Substitutions in a minibinder against a DUF1436 protein

A lone tryptophan, set in a strand, marked the binding site on the target, a DUF1436 domain-containing protein from Pseudomonadota. An 89-residue minibinder laid a long loop across this region and rested helices against a neighbouring patch of methionines and phenylalanines. Nothing was measured: every structure and outcome here was a computed prediction.

Target sequence: MKKPSATATVDFNGDFYRIITMSQGMMSYAEPSVEPSYLDPQVDDDLLGRALREALAKSRQVSVEDFQKIFQSGVVQKLGKEREALAMEKYGYKTRRAMLKKMDTCSVSVVDNQIEIQPTHQKSLDGWTVTTDEGPFPLYVPGTATDVELGAALREGFKRCTSAIR

Starting binder: MKEEILKGIKEIYKEMAADGEIINFDKYSLGGRPLPEDLVERARRYARERFPEENLSDEGIVRLIAGVALIVAYEDDPEMMEIVERFLS

The two are predicted to dock like this:
């Protein structure tokens, strides 16, 4: 399978969409230099698709050496914890469970000018897994799709997500 | 880092990841969310009970789990595992 040229992770829990730019080293990682985007659930498909395309555009490919520096710094994990706390404060959650219980996640990747939207299965409160033969199955959208088409595809991806805890 | 600590944390990781890729730790991803709380707590308890002299901080536990995720990503690729082992040593 060909390596993606760009990736992003999108979360949705009924209170917000969150779009996180992912970059690629020896493994993909949340890009520290790009802040997550937060969007209202009622955002139209055009704005949702545009935000996703903008996040994908900031995805980087880094050398093994640069990845090692990022990995060994611990910055990705530290920012993940800080950003979780910020989201809880911003949206008024008193517990992680309140924020995460209804949260779905889609992984988005670009290969050969095709966008793959991979829905996931929430296996535990804060753990999501990718597909078995039984689903959830990905969607594919051409890279030339409009922002409206991309936003609509992302919403369809979220409809495919499943959960063991809801 | 001691091979025995990583081995034990790897077993905890695989048990909790259970048969599949997890977006936070999936095979080729270091996700944008904190590690699952149960994973961190089980790894911390294991390290504290079996290797108390190591005196690992919470950040140290998180780094060990991230190292395990990298090992799991490449364990079936011997060429890449040589790079991973030097990387983590």
């Amino acid at each position: 399978m060909k390596k993606p040229s760009a990736t992003a992770t999108v979360d949705f829990n009924g209170d917000f969409y969150r779009i996180i730019t992912m970059s690629q080293g020896m493994m993909s990682y949340a890009e520290p230099s790009v802040e997550p985007s937060y969007l209202d659930p009622q955002v139209d498909d055009d704005l949702l698709g545009r935000a996703l395309r903008e996040a994908l555009a900031k995805s980087r490919q880094v050398s093994v050496e640069d990845f090692q520096k990022i990995f060994q710094s611990g910055v990705v994990q530290k920012l993940g914890k800080e950003r979780e706390a910020l989201a809880m404060e911003k949206y008024g959650y008193k517990t992680r469970r309140a924020m995460l219980k209804k949260m779905d996640t889609c992984s988005v990747s670009v290969v050969d000018n095709q966008i793959e939207i991979q829905p996931t299965h929430q296996k535990s409160l804060d753990g999501w897994t990718v597909t078995t033969d039984e689903g959830p199955f990905p969607l594919y959208v051409p890279g030339t799709a409009t922002d409206v088409e991309l936003g609509a595809a992302l919403r369809e991806g979220f409809k495919r997500c499943t959960s063991a805890i809801r | 880092m001691k091979e025995e600590i990583l081995k034990g944390i790897k077993e905890i990781y695989k048990e909790m990841a259970a048969d599949g890729e997890i977006i936070n730790f999936d095979k080729y991803s270091l996700g944008g969310r904190p590690l699952p709380e149960d994973l961190v707590e089980r790894a911390r308890r294991y390290a504290r009970e079996r290797f108390p002299e190591e005196n690992l901080s919470d950040e140290g536990i998180v780094r060990l789990i991230a190292g395990v995720a990298l090992i799991v990503a490449y364990e079936d690729d011997p060429e890449m595992m040589e790079i991973v082992e030097r990387f983590l040593s």

Each candidate was built on and compared with the reference, the best design up to that point, beginning with the starting binder.

1. Tyr28Gln and Gly32Ala altered the binder's long loop. Tyr28 had no steady contact, and Gly32 only grazed the target's Ile20, Ala30 and Gly80. The variant was predicted to bind more strongly, and it became the reference. Gln28 merely brushed the target, whereas Ala32 packed against target Thr9 and Met22. The added methyl may have filled a small gap, although neither substitution was tested alone.

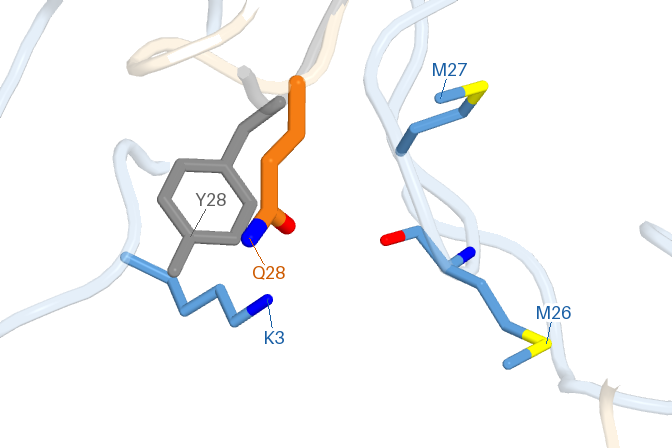
Tyr28Gln near target Lys3, Met26 and Met27, with the old side chain gray, the new one orange and target residues blue. Here and below, any dashes link polar atoms that lie close in one sampled model; the description keeps to bonds found in a majority of the models.

2. Lys27Arg was paired with Pro34Arg. In the binder loop, Lys27 lightly touched the target's Ser107, Ser109 and Gln118, while Pro34 rested on its helix at Gly80, Lys81 and Glu84. With these substitutions, the predicted hold on the target loosened sharply, and the reference stayed. Arg27 found no steady partner. Arg34 formed a salt bridge with target Glu84 but approached the like-charged Arg96. That repulsion, or the loss of proline's rigidity, may have outweighed the bridge.

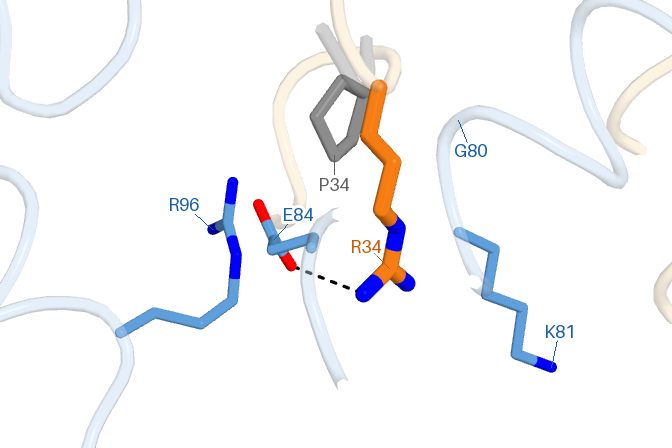
Pro34Arg with target Gly80, Lys81, Glu84 and Arg96.

3. Ser29Gly and Arg33Ser shortened loop side chains. Ser29 skimmed the target's Met22 and Ser28; Arg33 made a salt bridge to its Asp11, hydrogen-bonded to Thr105 and lay against Trp128. For this binder, the pair was predicted to be roughly binding-neutral, and it was not kept. Gly29 retained the light contacts, but Ser33 only grazed target Gly80. Arginine's interactions perhaps barely repaid the cost of ordering and desolvating a long, charged side chain.

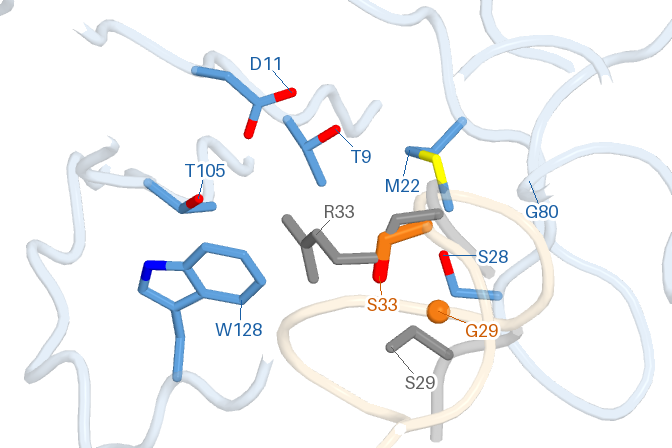
Arg33Ser and Ser29Gly with target Thr9, Asp11, Met22, Ser28, Gly80, Thr105 and Trp128.

4. Pro34Lys alone replaced the proline that sat on the target's Gly80, Lys81 and Glu84. This variant was expected to bind far less strongly and was dropped. Lys34 paired with target Glu84, again near Arg96, while binder Leu30 lost its backbone bond to target Ala30 and its packing on Phe71 and Val76. These losses further along the loop suggested that proline helped hold its shape.

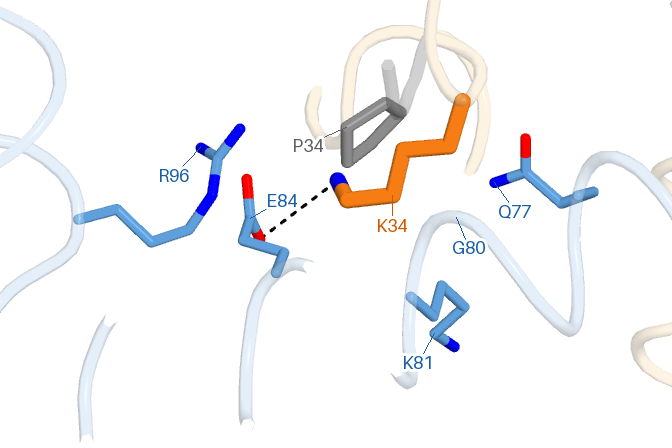
Pro34Lys with target Gln77, Gly80, Lys81, Glu84 and Arg96.

5. Gly20Trp and Pro36Trp put large rings at loop positions that had only brushed the target, Gly20 at Lys123 and Thr129, and Pro36 at Asp126. With both, the modelled hold loosened greatly, and the reference was retained. No reliable pose emerged, so the contacts offered no explanation. Crowding or a distorted backbone was plausible.

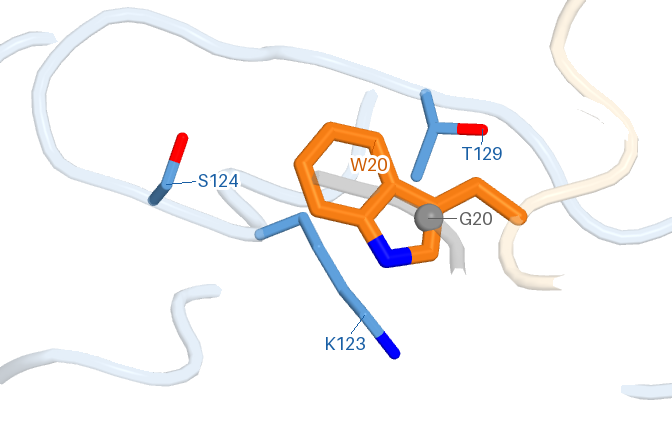
Gly20Trp with target Lys123, Ser124 and Thr129.

6. Leu30Lys changed a loop residue that nestled among the target's Met27, Tyr29, Phe71 and Val76 and made backbone hydrogen bonds with its Ser28 and Ala30. For this binder, the substitution was predicted to hinder binding severely, and it was discarded. Lys30 kept only the packing on Met27. A charged group seemed ill suited to this hydrophobic niche.

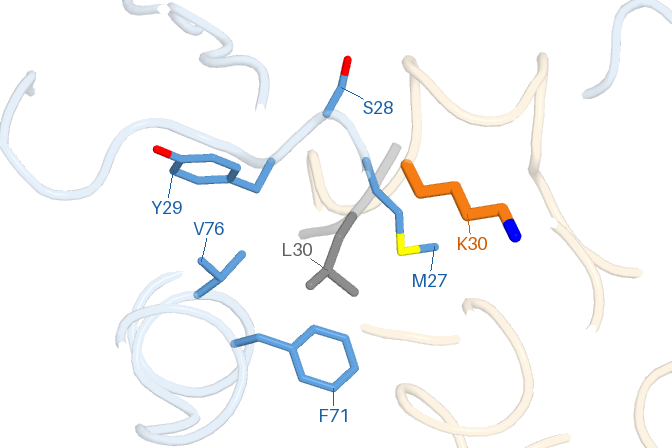
Leu30Lys with target Met27, Ser28, Tyr29, Phe71 and Val76.

7. Arg33His exchanged the loop arginine that reached the target's Asp11, Thr105 and Trp128. The variant was computed to bind more strongly and became the reference. His33 hydrogen-bonded to Asp11 and packed against all those same residues. Its compact ring likely preserved a polar bond while fitting more snugly, with less flexibility to give up.

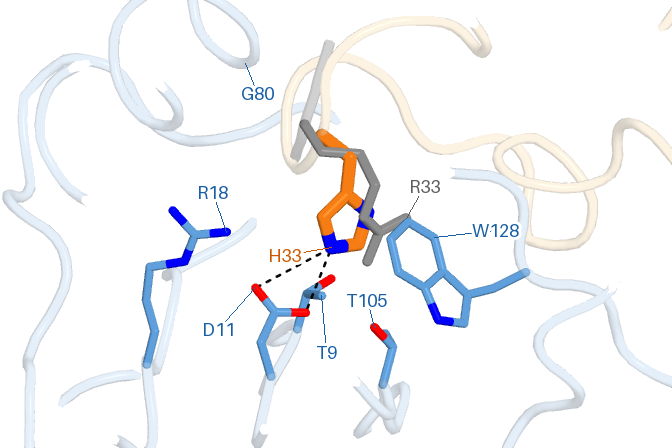
Arg33His with target Thr9, Asp11, Arg18, Gly80, Thr105 and Trp128.

8. Asp26Glu was combined with Phe87Tyr. The binder's loop residue Asp26 had no stable contact; Phe87, in its fourth helix, lay on the target's Met26, Val64, Phe67 and Gln68 and made a backbone bond to Gln72. With these substitutions, the computed hold was essentially unchanged, so the reference stayed. Glu26 remained unengaged. Tyr87 kept those contacts and added a hydrogen bond to the backbone of target Val64, which perhaps only replaced a bond to water.

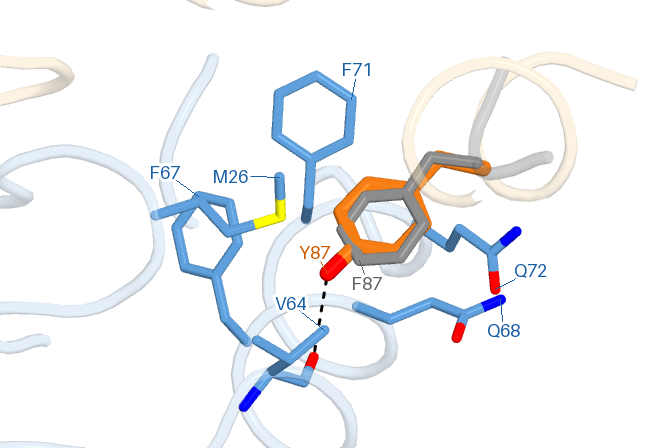
Phe87Tyr with target Met26, Val64, Phe67, Gln68, Phe71 and Gln72.

9. Glu21Trp accompanied Tyr74Ile. Loop residue Glu21 skimmed the target's Lys123 and Ser124, while Tyr74, in the binder's third helix, packed on target Met26 and hydrogen-bonded to its backbone. For this binder, the pair was expected to hinder binding greatly, and it was set aside. Trp21 lay against Ser124 and Ile74 still met Met26, but the pose shifted. Losing the tyrosine hydroxyl may have removed an anchor, though the added tryptophan could also have been responsible.

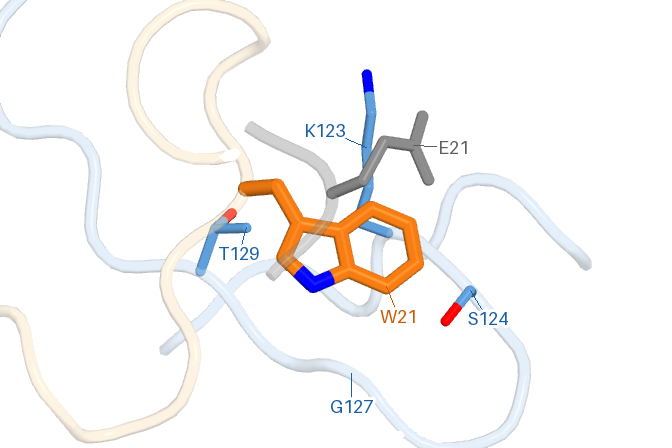
Glu21Trp with target Lys123, Ser124, Gly127 and Thr129.

10. His33Tyr and Ile83Ser affected the loop and fourth helix. His33 engaged the target's Asp11, Thr105 and Trp128, and Ile83 rested on its Met26. The variant was predicted to bind much less strongly and was not kept. The binder moved, leaving Tyr33 just brushing target Thr9 and Gln77, and Ser83 scarcely reaching Met26. Tyrosine may have been too long for the site, or serine too small and polar.

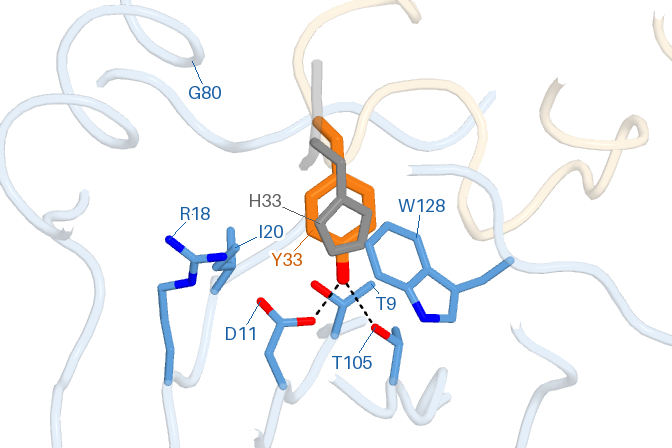
His33Tyr with target Thr9, Asp11, Arg18, Ile20, Gly80, Thr105 and Trp128.

11. Asp26Ile and Leu70Ile replaced the unengaged loop aspartate and a third-helix leucine lying on the target's Met27 and Phe71. With them, the predicted hold loosened, and the reference stood. Ile26 grazed target Met27, and Ile70 extended its packing to Phe67. Elsewhere, contacts were both gained and lost, with binder Ile23 leaving target Trp128 and Ile83 leaving Met26. The cause was unclear, although isoleucine's branching generally suits helices less well.

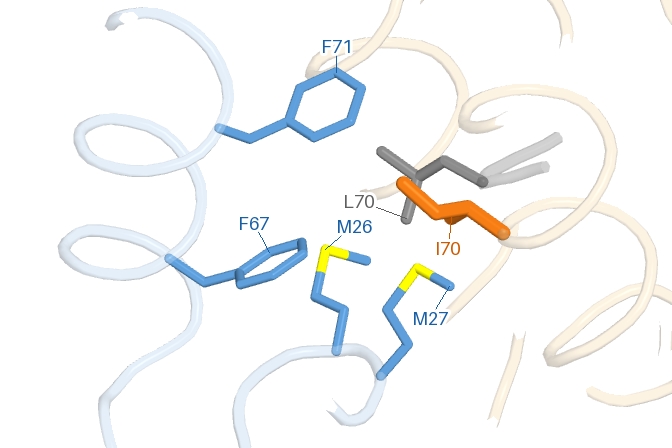
Leu70Ile with target Met26, Met27, Phe67 and Phe71.

12. Lys27Arg returned, now with Glu37Ala. Lys27 barely reached the target's Ser28. Glu37, in the binder's second helix, formed a salt bridge with target Arg96 and a backbone bond to Asp126, whose like charge lay close. For this binder, the pair was computed to be about binding-neutral and was not carried forward. Arg27 bridged to target Glu116, while Ala37 kept only the backbone bond. The gained bridge, lost bridge and relieved repulsion may have balanced out.

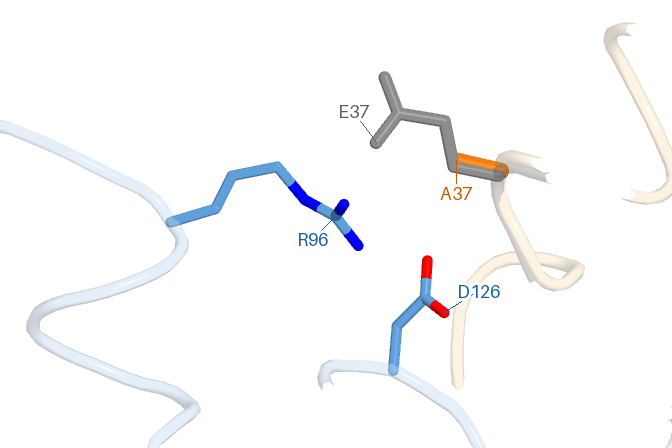
Glu37Ala with target Arg96 and Asp126.

13. Ala69Tyr was joined by Phe87Leu. Ala69, in the third helix, lightly touched the target's Met27, and Phe87 covered its Met26, Val64, Phe67 and Gln68. The variant was expected to bind more strongly and became the reference. Tyr69 still only grazed Met27. Leu87 settled on target Gln68, Phe71 and Gln72, keeping the backbone bond to Gln72, and binder Leu70 now reached target Phe67. The smaller leucine may have let the helices seat better, but its share could not be separated from the tyrosine's.

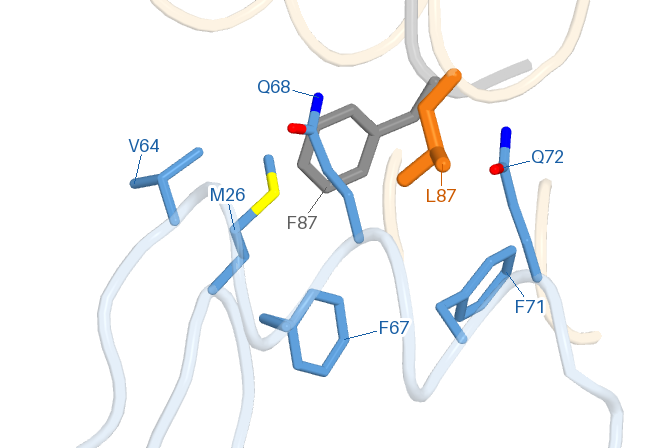
Phe87Leu with target Met26, Val64, Phe67, Gln68, Phe71 and Gln72.

14. Lys27Pro and Gly31Ala both altered the loop. Lys27 now had no steady partner, and Gly31 made a backbone hydrogen bond with the target's Gly80. With this pair, the modelled hold loosened drastically, and the reference was kept. Pro27 brushed target Met27; Ala31 lost the bond and only skimmed Met22. Position 31 may have needed a conformation open only to glycine, or the new proline may have bent the loop.

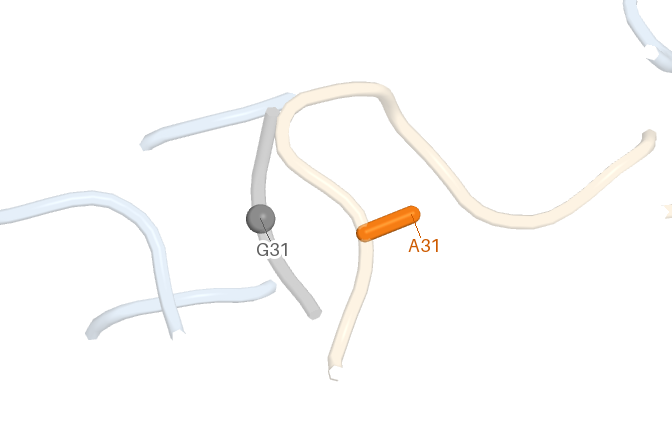
Gly31Ala, with the old binder laid onto the new pose and no target residue near enough to draw.

15. Leu30Gln replaced the leucine that packed on the target's Met27 and Phe71 and bonded through its backbone to Ser28 and Ala30. For this binder, the substitution was predicted to hinder binding, and it was not adopted. Gln30 kept the backbone bonds and hydrogen-bonded to target Gln77, but left Phe71, while binder Gly31 lost its bond to target Gly80. As with lysine, a polar side chain apparently could not replace hydrophobic packing here.

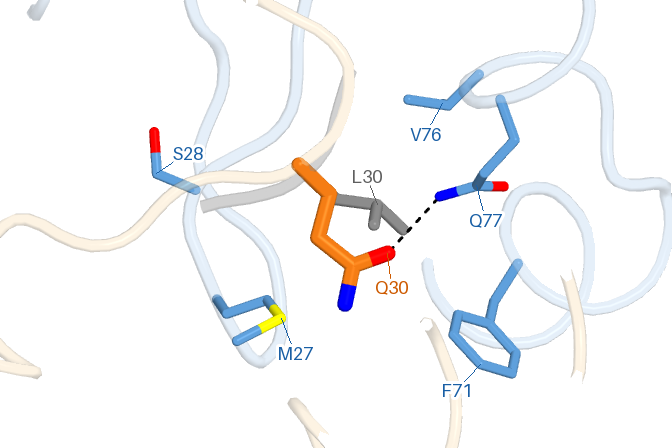
Leu30Gln with target Met27, Ser28, Phe71, Val76 and Gln77.

The best design was candidate 13, carrying Tyr28Gln, Gly32Ala, Arg33His, Ala69Tyr and Phe87Leu. It was predicted to bind far better than the starting binder, with a confidently modelled interface.

Final binder: MKEEILKGIKEIYKEMAADGEIINFDKQSLGAHPLPEDLVERARRYARERFPEENLSDEGIVRLIAGVYLIVAYEDDPEMMEIVERLLS

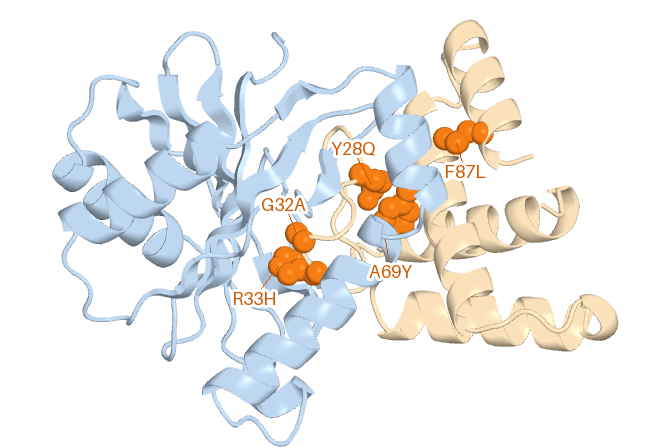
The final complex, with the target pale blue, the binder pale orange and side chains that differ from the start as orange spheres.

The predictions favored a closely fitted loop at binder positions 30 to 34. Single substitutions supported hydrophobic Leu30 against the target's Met27 and Phe71, compact His33 against its Asp11, Thr105 and Trp128, and rigid Pro34 against its helix. Paired substitutions gave weaker support to Gly31 for the backbone bond to target Gly80, and to small Ala32 beside target Thr9 and Met22.

On the binder's helices, the favored design presented nonpolar Ala66, Leu70, Ile83, Leu87 and Leu88 to the target patch around Met26, Met27, Phe67 and Phe71, with Tyr74 bonding to the Met26 backbone. The predictions argued against polar or charged residues at 30, positive charge at 34 and, less certainly, tryptophans at the loop's margins. New salt bridges and hydrogen bonds did not by themselves improve predicted binding; packing and loop shape appeared to matter more.